The target is a winged helix-turn-helix domain-containing protein from Coleofasciculus chthonoplastes.

Target sequence: MQFVMKLNFSIPVKHQQKFQYTSHVTKTERINQLNDFIFKSQDVRECKRAEAVKLRLLGISYQEIVNKLGVSIGFIAKSQRQYTARGLDGIKLQYKGSKGYLTPTQKAEIYRWINRSINCNVSALKRYLKDNYNVVFKSKESYYKILRESRVYWRQAKKDKR

Starting binder sequence: SMLDFIKELLKENTNFTKEELQDIIDILDDLLERAESAGDDSESAREYKEEIAEALEQVSELLAAAQ

Computed backbone of the complex, before any changes:
């Protein structure tokens, strides 16, 4: 089943020139960046994310990374996607006073995970967001809001299934 | 299968909008999450998850280039 919003056309071609210049960071430069981050980081989870991304850049197979780091293929894929989208900010642990930094994709993933959990409380959600999205909110109210939004989202998804 | 459909789309078309690329990512993420939640450790399940992850890499690169 596909829940696709009505698509809007992209902004005109002019932005492509700017993006092209900023996206020419070489593979070697990215590997050096990740090595420096791993050296400086004091968080095992951040280090695993950076290592997973680095090893994929070096062409190491998913299975070998799973075996070496003790992570899942999903962990590798999410780490890669976050790094591709946001660079180091995609793998760093982030403390946020606002939930405006979760993308619609991430919110959909979070709501599905909450729905599969038998007794998802704030502690479980906090751990999940930290482990999978590098997000820690300063206020428990941010987590309660997500839990409430998940229940509304779930009811709408049931109605829209047909 | 949905993965096969997406792989054919990626092969046939090079002019996705940012919104279309994000929709494809959303679908692939859902497929991978479901495959991981199944708990199947077989070689075919592993290969399926790897194929999804590789497609995610490809689409993520396309989205980055479009931005």
């Amino acid at each position: 089943m596909q829940f696709v919003m009505k698509l809007n056309f992209s902004i005109p071609v002019k932005h492509q020139q700017k993006f092209q210049y900023t996206s020419h960071v070489t593979k070697t430069e990215r590997i050096n960046q990740l090595n420096d981050f791993i050296f400086k980081s004091q968080d095992v989870r951040e280090c695993k994310r950076a290592e997973a991304v680095k090893l994929r850049l070096l062409g190491i197979s998913y299975q070998e990374i799973v075996n070496k780091l003790g992570v899942s293929i999903g962990f590798i894929a999410k780490s890669q996607r976050q790094y591709t989208a946001r660079g180091l900010d995609g793998i760093k642990l982030q403390y946020k006073g606002s939930k405006g930094y979760l993308t619609p994709t991430q919110k959909a993933e979070i709501y599905r995970w909450i729905n599969r959990s038998i007794n998802c409380n704030v502690s479980a959600l906090k751990r999940y967001l930290k482990d999978n999205y590098n997000v820690v909110f300063k206020s428990k109210e941010s987590y309660y809001k997500i839990l409430r939004e998940s229940r509304v989202y779930w009811r709408q998804a049931k109605k829209d299934k047909r | 299968s949905m993965l096969d459909f997406i792989k054919e789309l990626l092969k046939e078309n090079t002019n996705f909008t940012k919104e279309e690329l994000q929709d494809i990512i959303d679908i692939l993420d859902d497929l991978l999450e479901r495959a991981e939640s199944a708990g199947d450790d077989s070689e075919s399940a592993r290969e399926y998850k790897e194929e999804i992850a590789e497609a995610l890499e490809q689409v993520s690169e396309l989205l980055a280039a479009a931005q």

All structures and outcomes below are computed predictions, and none has been tested experimentally.

The starting binder, the initial reference, is altered by D26E/E61L. Its Asp26 (helix 2) has no steady target contact, and Glu61 (helix 3) only grazes target Thr84. The predicted grip is about unchanged, and the reference stays. In a shifted pose, Glu26 forms a salt bridge with target Arg112 and a backbone hydrogen bond with Arg116, while Leu61 makes no lasting contact. The new bonds bring no evident net benefit.

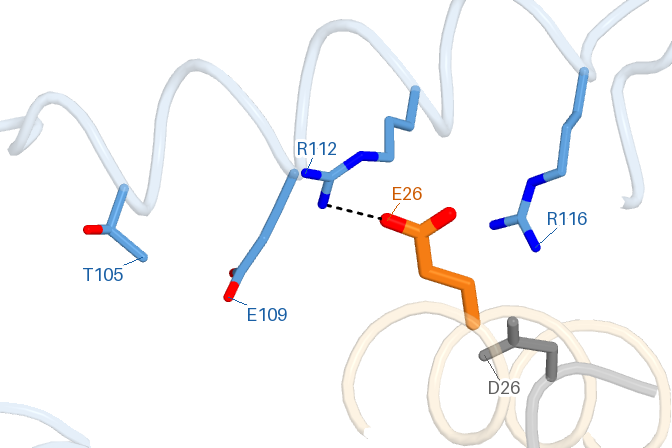
D26E near target Thr105, Glu109, Arg112 and Arg116, with the old side chain gray, the new one orange and target residues blue. Here and below, any dashes link polar atoms that lie close in one sampled model; only those that persist from model to model count as bonds in the text.

The next mutant, D29R/Q67F, replaces a helix 2 aspartate salt-bridged to target Arg81 and a terminal glutamine resting on target Phe19. It is predicted to bind far more loosely than the reference and has no reliable pose. Repulsion between the new arginine and Arg81 is a plausible cause, although Q67F may contribute.

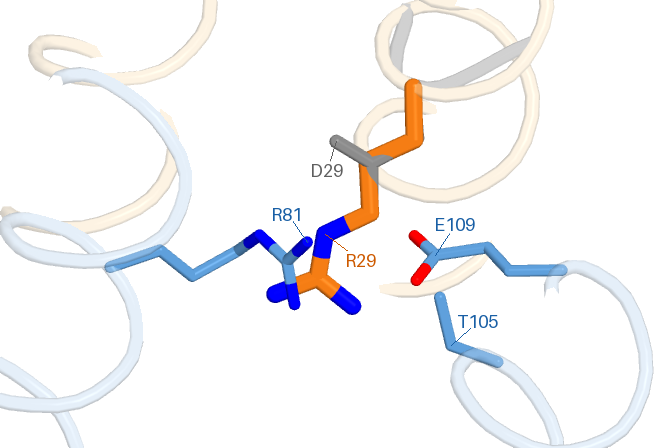
D29R overlaid on the earlier pose, near target Arg81, Thr105 and Glu109.

I52A shortens a helix 3 residue that has no steady target contact. This mutant is a weaker predicted binder than the reference, and its placement is uncertain. No lost contact explains this; the isoleucine may instead support the binder's own core.

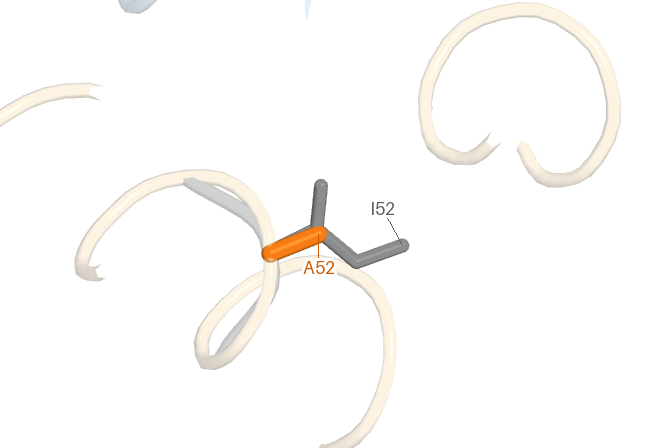
I52A overlaid on the earlier pose, with no target residue close enough to draw.

In L32F/E50M, the original helix 2 leucine lies against target Gly74 and the helix 3 glutamate against target Tyr62. The result is a loss of predicted affinity, with no dependable pose. Either the bulkier ring or the missing carboxylate could be responsible.

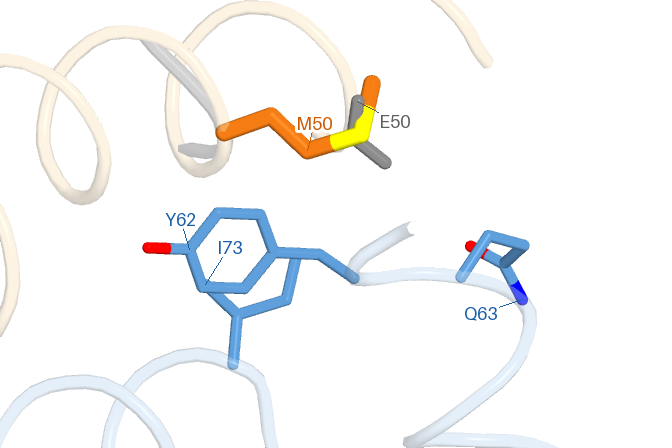
E50M overlaid on the earlier pose, near target Tyr62, Gln63 and Ile73.

The binder is next altered by D29T alone, replacing the aspartate paired with target Arg81. Its predicted grip is greatly loosened, and no clear binding mode emerges. Threonine is neutral and cannot form the salt bridge, so both mutants at this position suggest that an acid is needed.

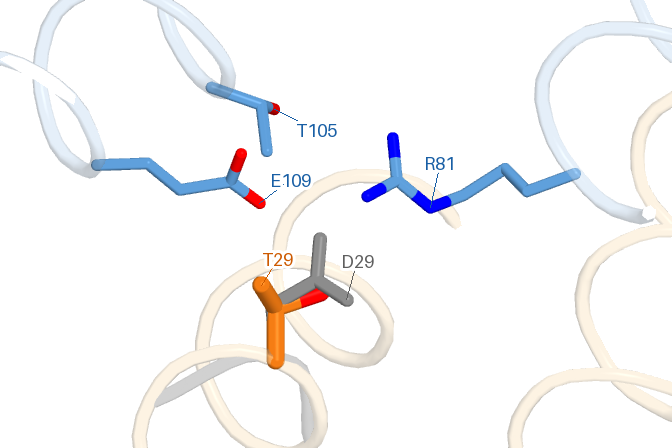
D29T overlaid on the earlier pose, near target Arg81, Thr105 and Glu109.

E50L/E54I changes helix 3 glutamates that respectively lean on and brush target Tyr62. The resulting binder is modelled as looser than the reference and cannot be placed reliably. Both mutants lacking Glu50 lose ground, hinting that this edge prefers a polar residue, but neither isolates the mutation.

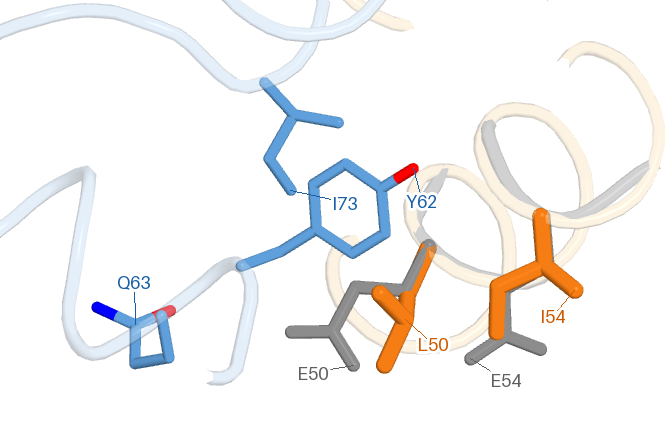
E50L/E54I overlaid on the earlier pose, near target Tyr62, Gln63 and Ile73.

Q22R/R46K replaces Gln22 (helix 2), which has no regular target partner, and Arg46 (helix 3), which lies against target Gln63. The mutant is a much weaker predicted binder, with an unresolved pose. Lysine may be a poor substitute for the broad guanidinium group, or Arg22 may add unwelcome charge opposite a basic target.

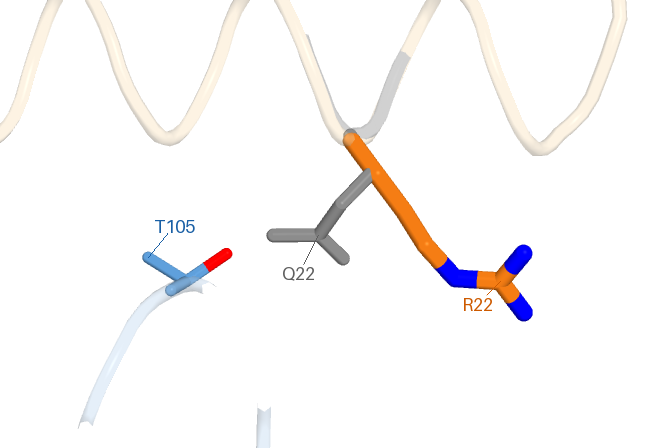
Q22R overlaid on the earlier pose, near target Thr105.

D30G removes a helix 2 side chain with no persistent target contact. Predicted affinity is roughly level, so the reference is retained. The pose shifts, and Gly30 likewise stays clear of the target. This aspartate appears dispensable, even when replaced by a poor helix former.

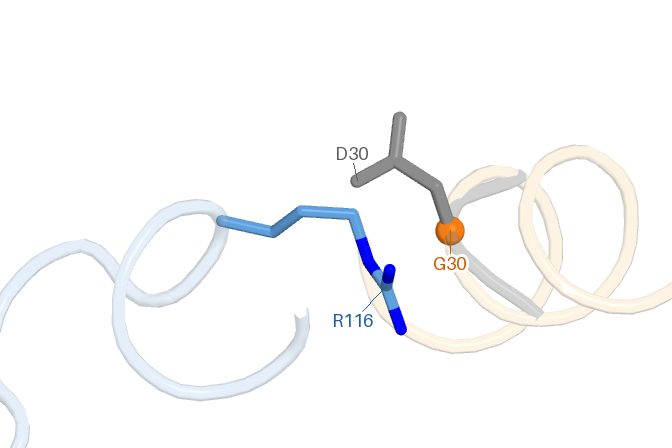
D30G near target Arg116, with the old binder overlaid on the new pose.

The binder is altered by D26L, at the helix 2 aspartate that lacks a steady target partner. Its predicted grip is loosened, and the pose becomes uncertain. Contacts do not explain the loss, but since glutamate was tolerated here alongside E61L, negative charge or polarity may matter.

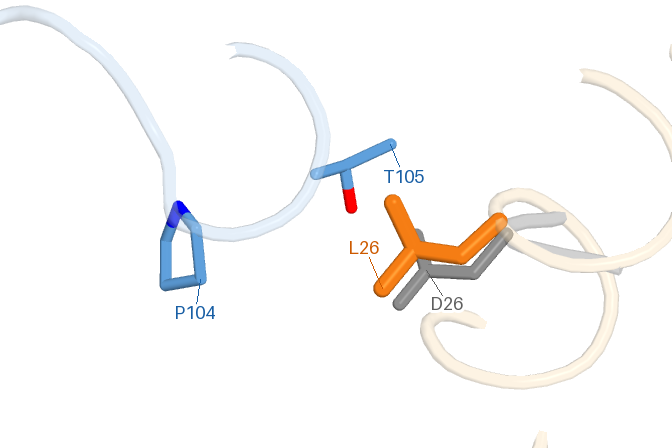
D26L overlaid on the earlier pose, near target Pro104 and Thr105.

L56I changes a helix 3 leucine that only skims target Ala77. The resulting binder is predicted to be tighter and becomes the reference. The pose shifts, Ile56 settles against target Arg81, and binder Glu57 stops packing against target Tyr62. Branching nearer the backbone may fit the aliphatic stem of Arg81 better.

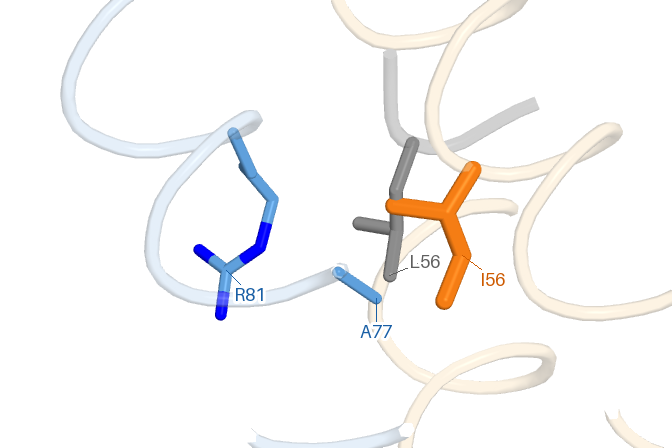
L56I near target Ala77 and Arg81.

K49M/I56L replaces a helix 3 lysine lying against target Ile73 and reverts the isoleucine that meets target Arg81. The mutant is a far weaker predicted binder, without a trustworthy pose. Undoing the previous gain probably explains some of this, but the share of K49M is unknown.

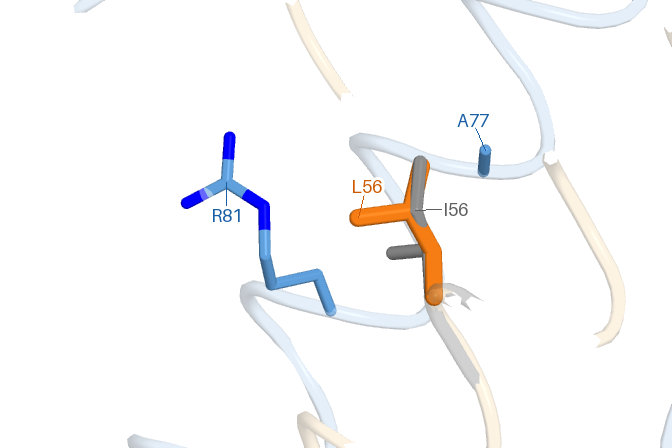
I56L overlaid on the earlier pose, near target Ala77 and Arg81.

E57Q/A66L makes two changes in helix 3. Glu57 forms a salt bridge with target Arg56, hydrogen-bonds to Tyr62 and touches Gln80, whereas binder Ala66 has no stable contact. Predicted affinity rises, and both mutations enter the reference. In the shifted pose, Gln57 hydrogen-bonds to target Thr84, while binder Glu54 takes over the Arg56 salt bridge and lies against Tyr62. Leu66 stays off the target, so this exchange of partners is the likelier explanation, although an effect on helix stability is possible.

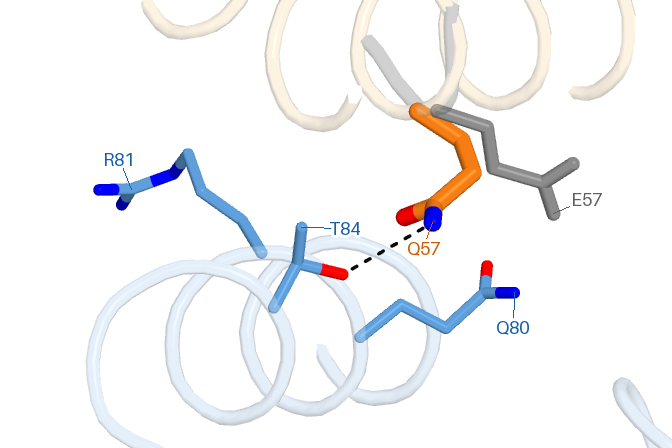
E57Q near target Gln80, Arg81 and Thr84, with the old binder overlaid on the new pose.

The binder is altered by E20K/A53V. Glu20 (helix 2) has no steady target contact, and Ala53 (helix 3) sits against target Tyr62. The predicted grip is much loosened. Lys20 finds no partner, and Val53 touches target Tyr62, Ile73 and Ala77, but the pose shifts, parting binder Leu32 from Gly74 and Ile56 from Arg81. Valine may wedge the helices apart, though the charge reversal could also hurt.

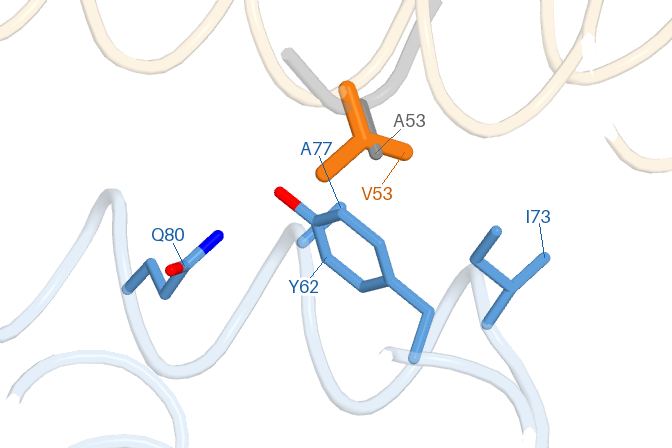
A53V near target Tyr62, Ile73, Ala77 and Gln80.

L32E/A64L replaces the leucine covering target Gly74 and a helix 3 alanine at the edge of target Thr84. The resulting binder is predicted to be far looser, and its position is unresolved. Burying a carboxylate against the glycine is probably costly, and Leu64 might add crowding.

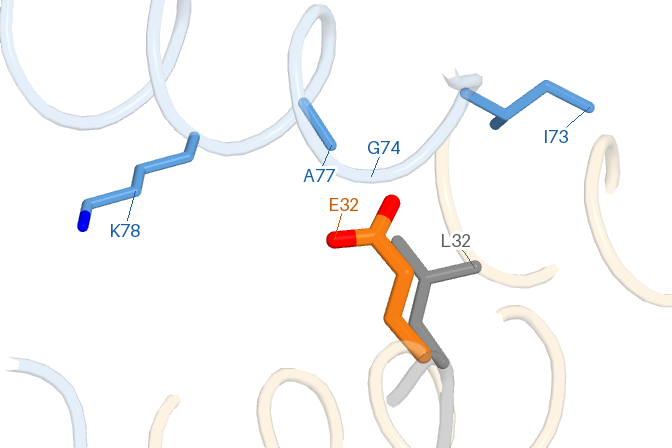
L32E overlaid on the earlier pose, near target Ile73, Gly74, Ala77 and Lys78.

S60I enlarges a helix 3 serine that rests on target Thr84. This mutant is a much weaker predicted binder. Ile60 touches both Thr84 and Arg81 of the target, but the pose moves and binder Ile56 loses Arg81. The larger side chain appears to displace a better-fitting neighbor.

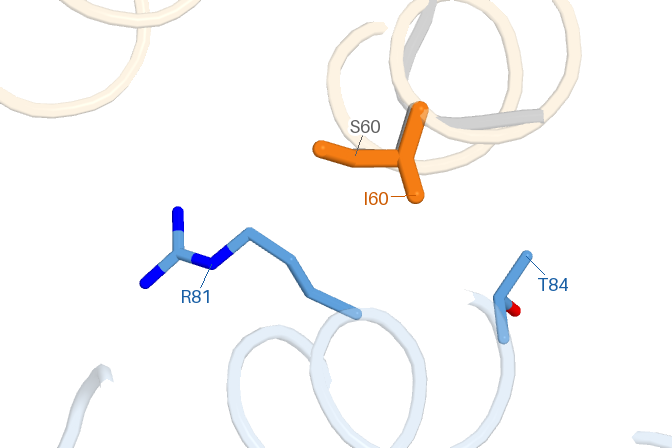
S60I near target Arg81 and Thr84, with the old binder overlaid on the new pose.

D29E/K49M changes the aspartate paired with target Arg81 and the lysine against target Ile73. Predicted affinity improves, and this mutant becomes the reference. Glu29 lies along Arg81 and forms salt bridges with both it and target Lys78, while Met49 keeps the Ile73 contact. As the pose shifts, binder Met2 meets target Phe3, and binder Leu9 and Phe16 meet target Phe9. A longer acid and an uncharged partner for Ile73 both make chemical sense, but their contributions cannot be separated.

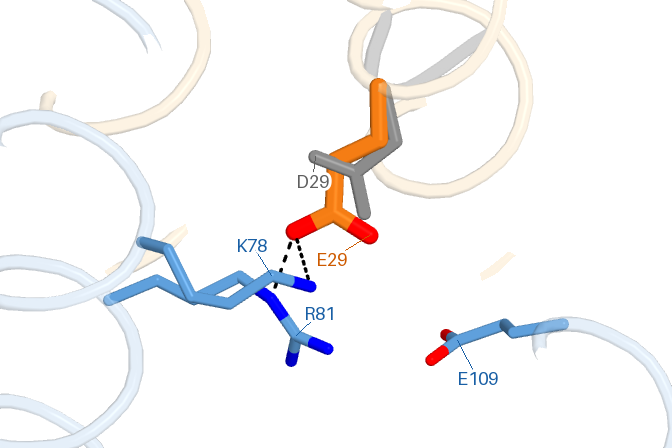
D29E near target Lys78, Arg81 and Glu109, with the old binder overlaid on the new pose.

The binder is altered by I27Y/L32F, in helix 2, where Ile27 contacts target Phe3 and Leu32 contacts Gly74. Its predicted grip is about the same, and the reference stays. Tyr27 retains Phe3 and Phe32 spans Ile73 and Gly74, but the pose shifts and binder Glu36 loses its hydrogen bond to the Gly74 backbone. The tolerance of phenylalanine here casts suspicion on E50M in the earlier L32F/E50M mutant, although the backgrounds differ.

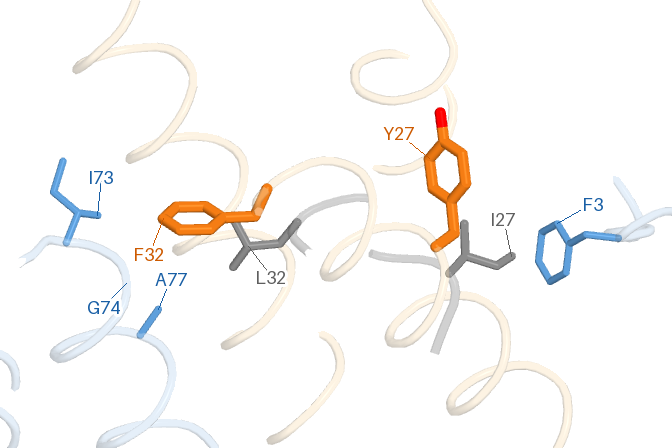
I27Y/L32F near target Phe3, Ile73, Gly74 and Ala77.

L32I changes only the leucine over target Gly74. The resulting binder is predicted to be about as tight as the reference, which is retained. Ile32 also reaches target Ile73, and binder Glu36 gains a hydrogen bond to target Ser72. Binder Glu20 and Gln57, however, lose their packing against target Phe9 and Gln80, respectively, so gains and losses may cancel.

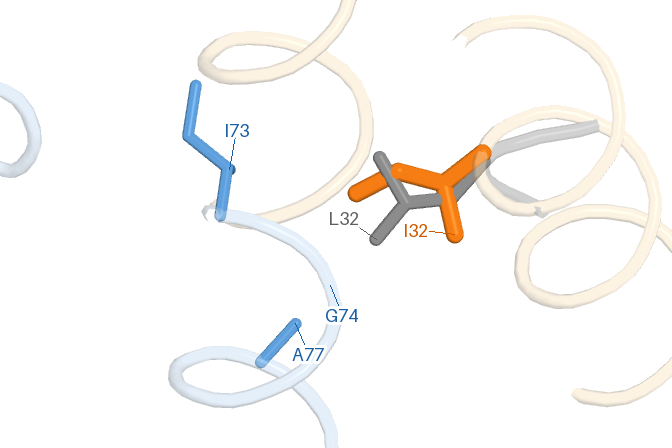
L32I near target Ile73, Gly74 and Ala77, with the old binder overlaid on the new pose.

The best design overall carries D29E/K49M/L56I/E57Q/A66L. It has a confidently modelled interface and is predicted to bind far better than the starting binder.

Final binder sequence: SMLDFIKELLKENTNFTKEELQDIIDILEDLLERAESAGDDSESAREYMEEIAEAIQQVSELLAALQ

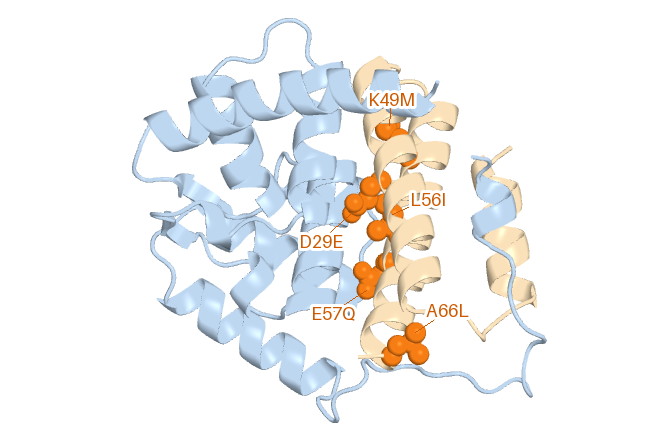
The final complex, with the target pale blue, the binder pale orange and side chains that differ from the start shown as orange spheres.

The predictions favor a binder whose helices 2 and 3 fit closely against the target helix running from Ile73 to Thr84. Target Lys78 and Arg81 call for an acid at binder position 29, glutamate in the best design, with Ile56 against Arg81. Target Ile73 and Gly74 suit nonpolar residues: methionine at binder position 49, and leucine, isoleucine or phenylalanine at 32. Small residues appear best at 60, facing target Thr84, and probably at 53, facing Tyr62.

Around this center, binder Glu36, Arg46 and Gln57 hydrogen-bond to the target's Gly74 backbone, Gln63 and Thr84, respectively, and Glu50 lies against Tyr62. Hydrophobic binder residues, including Met2, Leu9, Phe16 and Ile27, cover the target's Phe3, Leu7 and Phe9, although their importance is largely untested.

The predictions disfavor threonine at binder position 29, leucine at 26, alanine at 52 and isoleucine at 60. Less certainly, since the evidence comes from paired mutations, they argue against added positive charge on helix 2, an acid at 32, lysine at 46 and hydrophobic replacements for Glu50. Extra bulk is best avoided wherever it gains a contact by displacing others.